Changing a nanobody against ParE, one residue at a time

A glutamate sits between two leucines in the first strand of the target, the plasmid stabilization system protein ParE from Myxococcia. This strand and the neighboring helices form the site for a designed nanobody. Every structure and outcome here is computed; nothing was measured in a lab.

Target sequence: MIHLELHPGAAQEVDAIIDWYEDQREGLGAEFLAQLRRDLQSITENPRTNPPWPGARTRALDVRRFIMERFPFVLPYVMREDLVVVLAIAHVRRRPGYWLERAKPPRRR

Starting nanobody: QVQLVESGGGSVQAGGSLRLSCAASGQLNSRYTLGWFRQAPGKEREGVAALSVKLRLAYYADSVKGRFTVSLDNAKNTVYLQMNSLKPEDTALYYCAARVGDSVRISPGDDYDYWGQGTQVTVSA

Predicted complex (target, then binder):
Amino acid sequence: MIHLELHPGAAQEVDAIIDWYEDQREGLGAEFLAQLRRDLQSITENPRTNPPWPGARTRALDVRRFIMERFPFVLPYVMREDLVVVLAIAHVRRRPGYWLERAKPPRRR
Amino acid sequence: QVQLVESGGGSVQAGGSLRLSCAASGQLNSRYTLGWFRQAPGKEREGVAALSVKLRLAYYADSVKGRFTVSLDNAKNTVYLQMNSLKPEDTALYYCAARVGDSVRISPGDDYDYWGQGTQVTVSA
């Protein structure tokens, strides 16, 4: 069974993106969230089929990417056995790899 | 700290429906993931469904996908599990659970922090 987790930074980005879209048009944040749900489900269904993130550091960390439909975001993620960790909800215009430090495994008890 | 109380369990014939409720006595904020788990006699406890409060995103075990639906009524601090097309293998003690943490987690894992007492669901052939 594949599990999914948002890094805390990614979770914060979801909140900020929803607020921004709601400021643009009522209900647009809900549309973004609905699309995000579909895309997260797609990742969990086939986590090893999405292409790697280009670049030496991201390839060494085995970072993969999922491109969101309809909205200008990319979802970098890593696999840890049966866990998908989504590192960011990254706007396509932001500096690539700002989320790289999030790829370190979390310490969980 | 949150306390969780399940209700809505009972006996039903195969093909029937039940809706479980889980009332929370504490505040459910965006840091919570809410899960439904079940344990049949002689079996290990297994995750059934999970719901991220932040994302309103649900995850389902393959064995219940398409038949069960998890939802949240934020105003009532209550999470629901709608169970349709019930089968005898769905017979179990059903638990509500809540997880708080630094990351939003959408998986029914053993790292849940708060647990209800359980409600019995029995499905007759």

Numbering runs sequentially along each chain, without an antibody scheme. At the start, the binder's CDR3 loop pairs backbone to backbone with target Leu4 and Leu6, either side of that glutamate, Glu5. Its CDR2 loop reaches target Met1, Leu6, Asp15, Arg37 and Leu40. Each mutation is made in the binder, on the best design so far, and judged against that design.

Tyr59Asn replaces a CDR2 ring that rests on target Met1. Predicted binding is greatly reduced. The mutant has no reliably placed pose, so its contacts cannot be read, but a small polar amide may offer too little hydrophobic surface here.

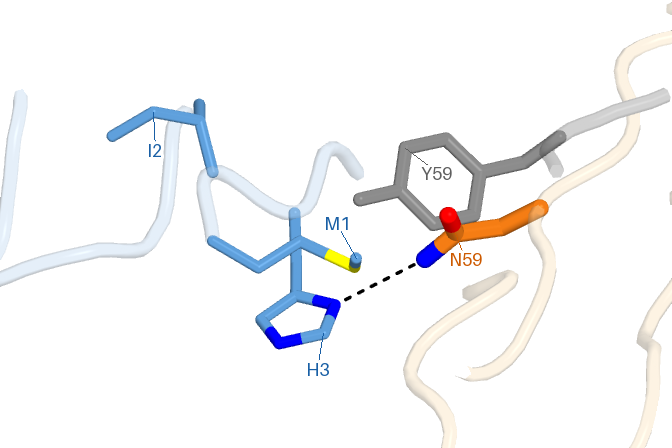
Tyr59Asn, with the old side chain in gray, the new one in orange, and target Met1, Ile2 and His3 in blue. These views use one predicted model apiece and draw its polar contacts as dashes; a bond that most other predictions lack is treated as absent in the text.

Arg99Tyr changes a CDR3 residue that has no lasting contact with the target. The mutant ranks higher and becomes the best design so far. The tyrosine lies against target Arg109, at the end of an arginine-rich tail, which probably accepts an aromatic ring more readily than another positive charge.

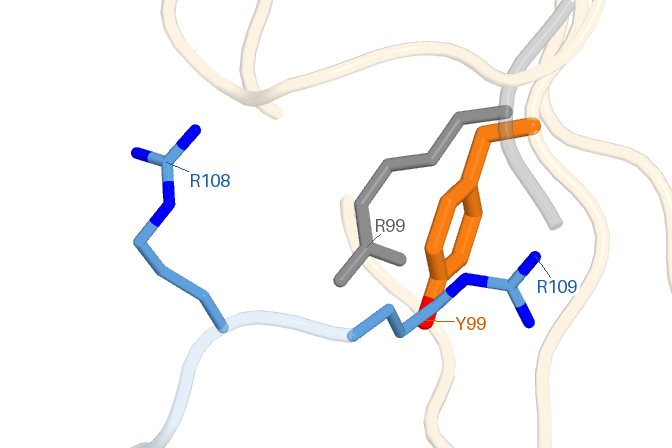
Arg99Tyr beside target Arg108 and Arg109.

Next door, Val100Asn alters another residue without a stable target partner. Predicted binding is reduced, and valine stays. Asparagine finds no partner either, so the contacts do not explain the loss.

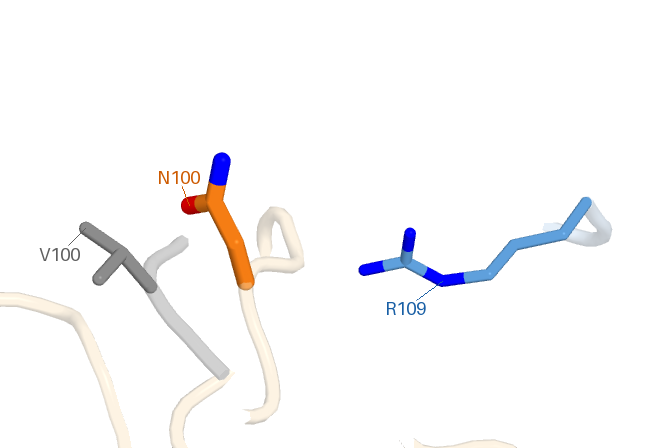
Val100Asn with target Arg109.

Arg105Ile swaps out a CDR3 arginine that forms a salt bridge with target Glu5. This mutant ranks lower. Isoleucine only grazes target Leu4, which seems poor compensation for giving up a pair of opposite charges.

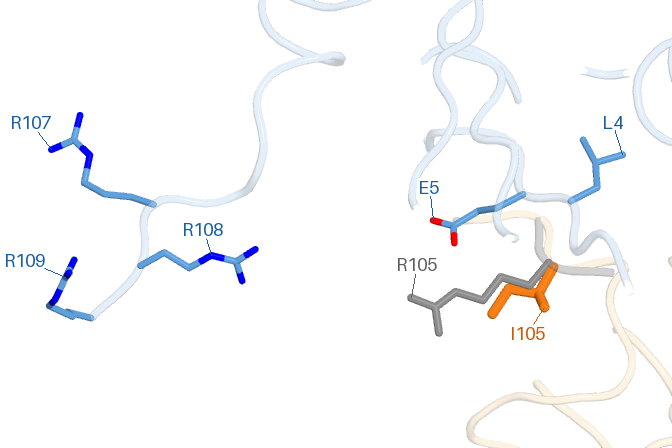
Arg105Ile with target Leu4, Glu5 and Arg107 to Arg109.

Asp111Glu lengthens an acidic CDR3 side chain that makes no consistent contact with ParE. Predicted binding is sharply reduced, and aspartate is retained. No dependable pose emerges, leaving the cause unclear, although the shorter side chain may help shape the loop.

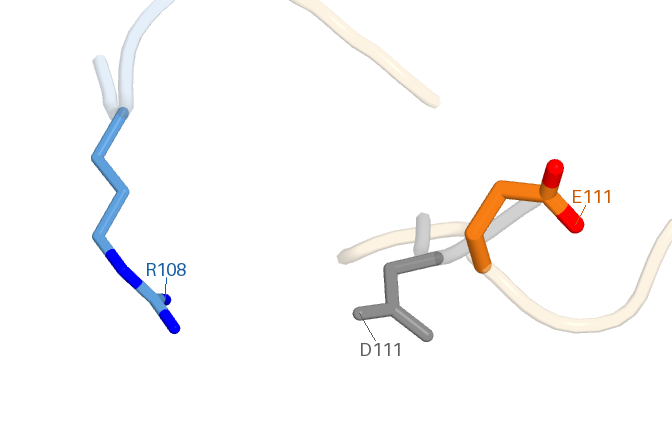
Asp111Glu with target Arg108.

Val104Ile adds a carbon to a CDR3 residue that touches target Ala11 and shares a backbone hydrogen bond with target Leu6. Predicted binding is improved, and the mutation is carried forward. Isoleucine keeps both interactions and also packs against Leu6, suggesting that it fills this hydrophobic spot more fully. In CDR1, binder Arg31 gains contact with target Ala11 and a salt bridge to target Asp15.

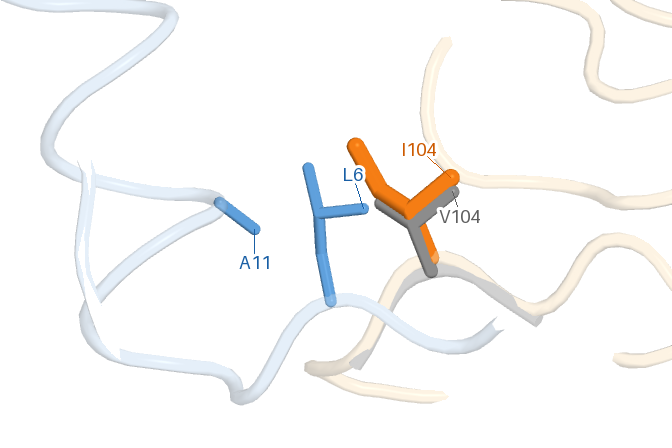
Val104Ile beside target Leu6 and Ala11.

Asp111Glu is now tested on the design carrying Ile104, where the aspartate still has no regular target partner. The mutant ranks lower and is set aside. Glutamate makes no lasting contact, and although binder Leu57 now reaches target Gln41, nothing in the contacts accounts for the drop. In both backgrounds, keeping the charge is not enough to preserve predicted binding.

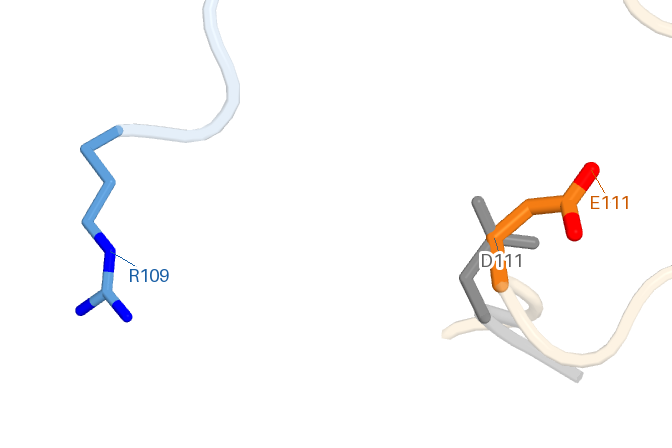
Asp111Glu with target Arg109.

Pro108Leu replaces a CDR3 proline that sits against target His3. The result ranks higher, making it the best design so far. Leucine lies against target Met1 instead, while binder Asp62 loses its contact with that methionine and binder Leu57 gains one with target Gln41. A flexible hydrocarbon side chain is plausibly a better neighbor for methionine than an aspartate is.

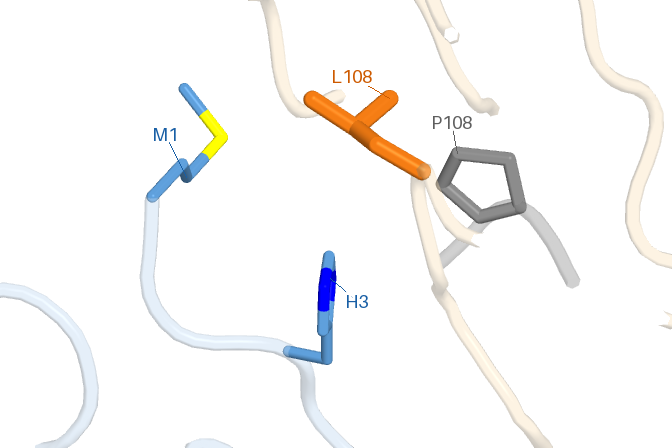
Pro108Leu beside target Met1 and His3.

Gly101Ser adds a side chain at a CDR3 position with no persistent target contact. Predicted binding is reduced, so glycine remains. Serine does not engage the target. Binder Arg105 gains packing against target Glu5, but binder Arg31 loses both its contact with target Ala11 and its salt bridge to target Asp15. Glycine may permit a loop shape that lets CDR1 reach the helix.

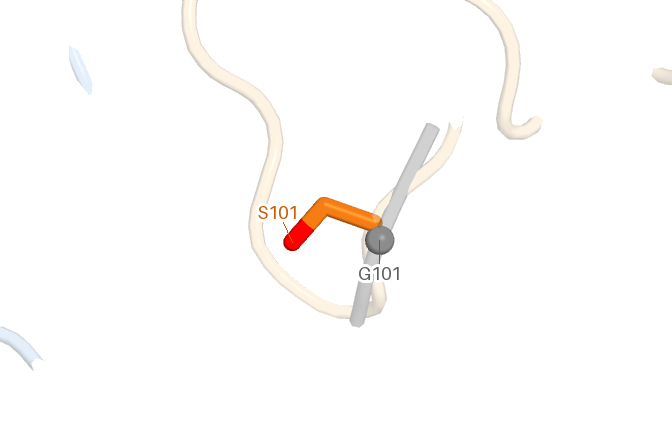
Gly101Ser, with no target residue near enough to draw.

Leu57Ser changes a CDR2 leucine that lies against target Arg37 and Gln41. The mutant ranks far lower. Serine merely brushes Arg37, probably because it is too short and polar to cover this helix surface. Even arginine and glutamine have hydrocarbon stems on which a leucine can rest.

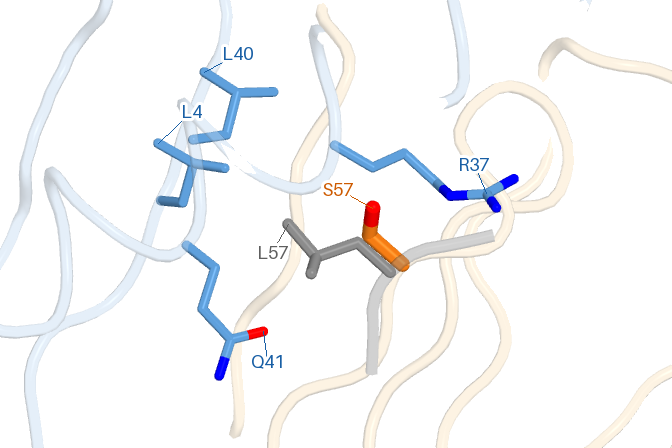
Leu57Ser with target Leu4, Arg37, Leu40 and Gln41.

Asp110Leu puts a hydrophobic side chain in place of a CDR3 aspartate that has no stable hold on the target. Predicted binding is reduced, and the mutation is dropped. Leucine finds nothing to settle against, though binder Arg105 adds packing with target Glu5. The contacts leave the loss unexplained; exposing a greasy group to water is one possible cost.

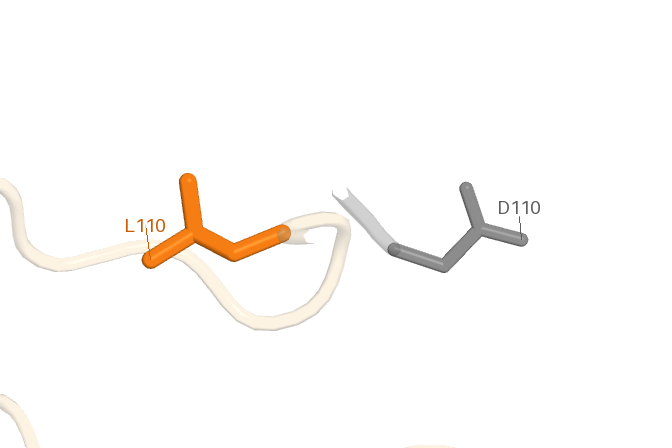
Asp110Leu, with no target residue close enough to show.

Asp102Ser shortens and neutralizes a CDR3 residue that leans on target Pro8. This mutant ranks much lower. It cannot be placed on the target with confidence, so whether the proline contact or the aspartate's influence on the loop matters more remains open.

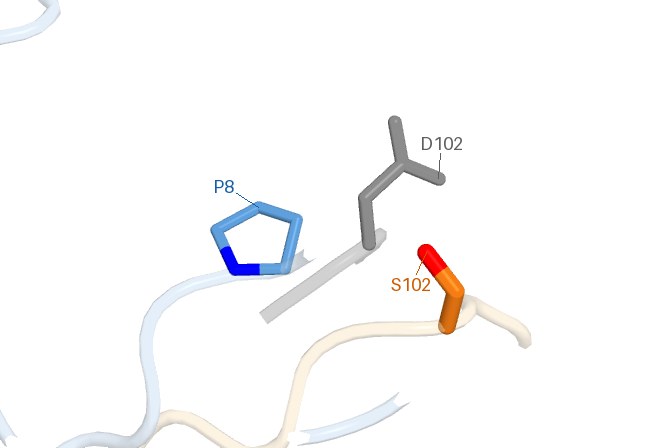
Asp102Ser beside target Pro8.

Tyr59Leu returns to the CDR2 tyrosine, which by now touches target Met1, Leu4 and Thr44 and hydrogen bonds to that threonine. Predicted binding is improved, and leucine is kept. It trades all those interactions for packing against target His3, so the contacts alone hardly explain the gain. Leucine is close in size to the asparagine tried earlier, which suggests that hydrophobic character matters here and the ring is dispensable.

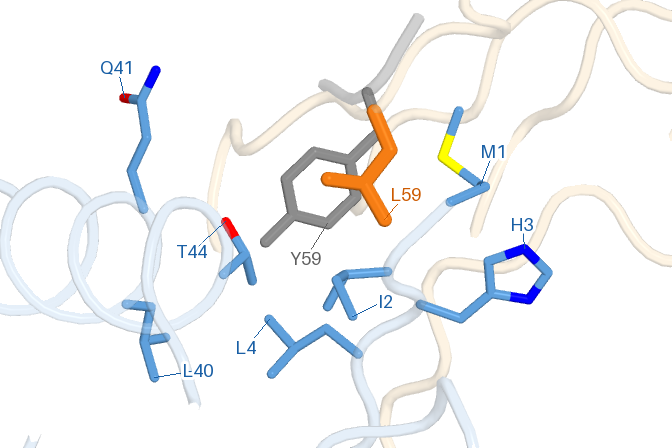
Tyr59Leu with target Met1 to Leu4, Leu40, Gln41 and Thr44.

Leu59Ser then replaces that leucine, which rests on target His3. Predicted binding is strongly reduced, and leucine stays. Serine holds no lasting contact, binder Ser107 loses its hydrogen bond and packing with target His3, and binder Arg31 no longer packs against target Ala11. As with asparagine, a small polar group appears unable to support this part of the interface.

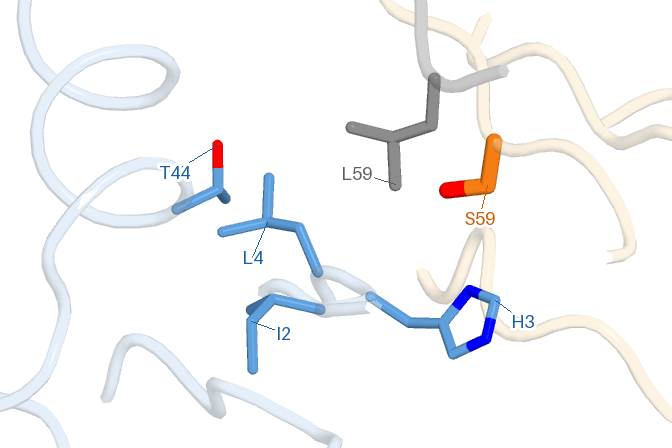
Leu59Ser with target Ile2, His3, Leu4 and Thr44.

Ser107Ala removes the hydroxyl from a CDR3 residue that both touches and hydrogen bonds to target His3. Predicted binding is essentially unchanged, and the best design so far keeps serine. Alanine preserves the packing without the hydrogen bond, implying that this bond adds little, perhaps because water can serve as a partner equally well.

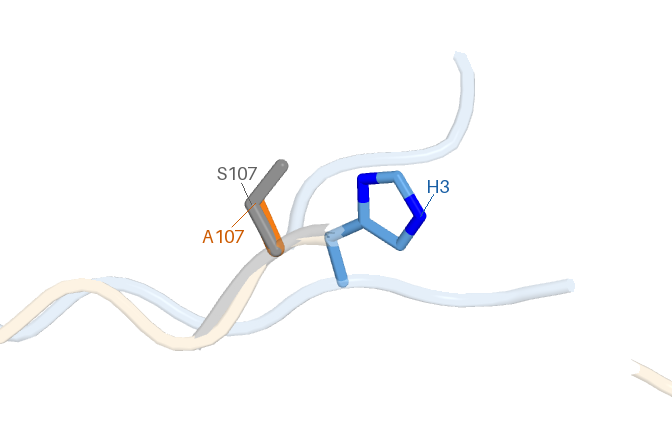
Ser107Ala beside target His3.

Ile106Phe introduces a ring at a CDR3 residue whose backbone pairs with that of target Leu4. The mutant ranks far lower and is discarded. Phenylalanine keeps the hydrogen bond and adds packing against Leu4. Elsewhere, however, binder Arg31 loses target Ala11 and Asp15, and binder Leu55 loses its backbone hydrogen bond to target Arg37. The bulkier ring may shift the nanobody, gaining a local contact at the expense of distant ones.

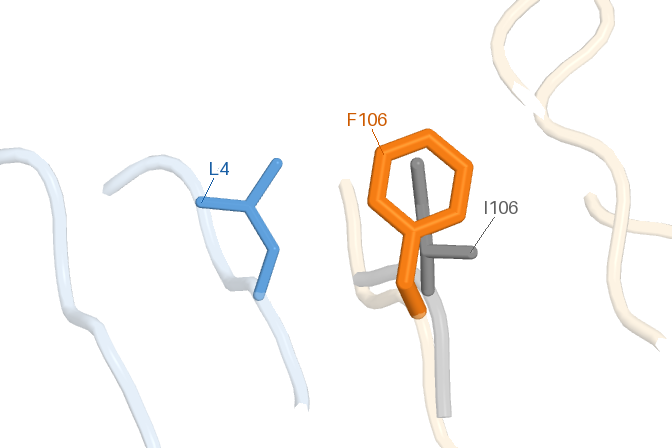
Ile106Phe beside target Leu4.

The best design overall is Tyr59Leu + Arg99Tyr + Val104Ile + Pro108Leu. It ranks far higher than the starting nanobody, and its interface is predicted with confidence.

Final nanobody: QVQLVESGGGSVQAGGSLRLSCAASGQLNSRYTLGWFRQAPGKEREGVAALSVKLRLALYADSVKGRFTVSLDNAKNTVYLQMNSLKPEDTALYYCAAYVGDSIRISLGDDYDYWGQGTQVTVSA

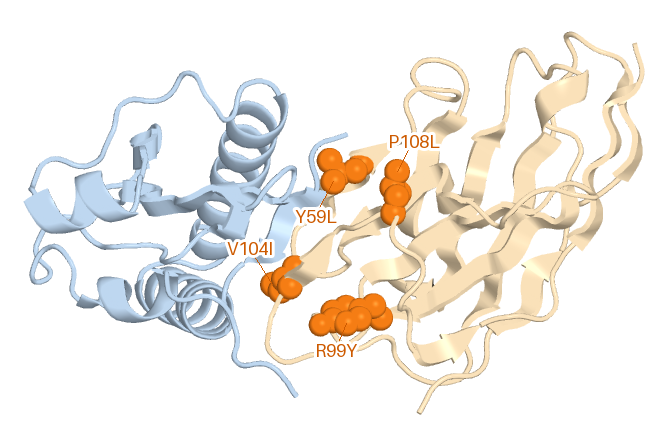
The whole final complex, with the target in pale blue, the binder in pale orange, and side chains that differ from the start as orange spheres.

Against ParE, the predictions favor a CDR3 that pairs with the target's first strand, with binder positions 104 and 106 bonding through their backbones to target Leu6 and Leu4. Isoleucine suits both. Around this pairing they favor aliphatic side chains: binder Leu57 on the helix bearing target Arg37, Leu40 and Gln41, binder Leu59 on target His3, and binder Leu108 on target Met1. Binder Leu55, never varied, covers target Leu6 and Leu40.

Positive charges meet the target's acids, with binder Arg105 at Glu5 and the unvaried binder Arg31 and Lys54 at Asp15. At binder position 99, tyrosine is preferred to arginine, though its contact with the target's basic tail does not persist in the final complex. Position 107 accepts serine or alanine.

In the binder, the predictions disfavor small polar residues at 57 and 59, phenylalanine at 106, and giving up the salt bridge at 105. They also favor keeping Asp102 against target Pro8, and retaining binder Val100, Gly101, Asp110 and Asp111, where every replacement tried reduces predicted binding even though these residues have no stable contact with the target.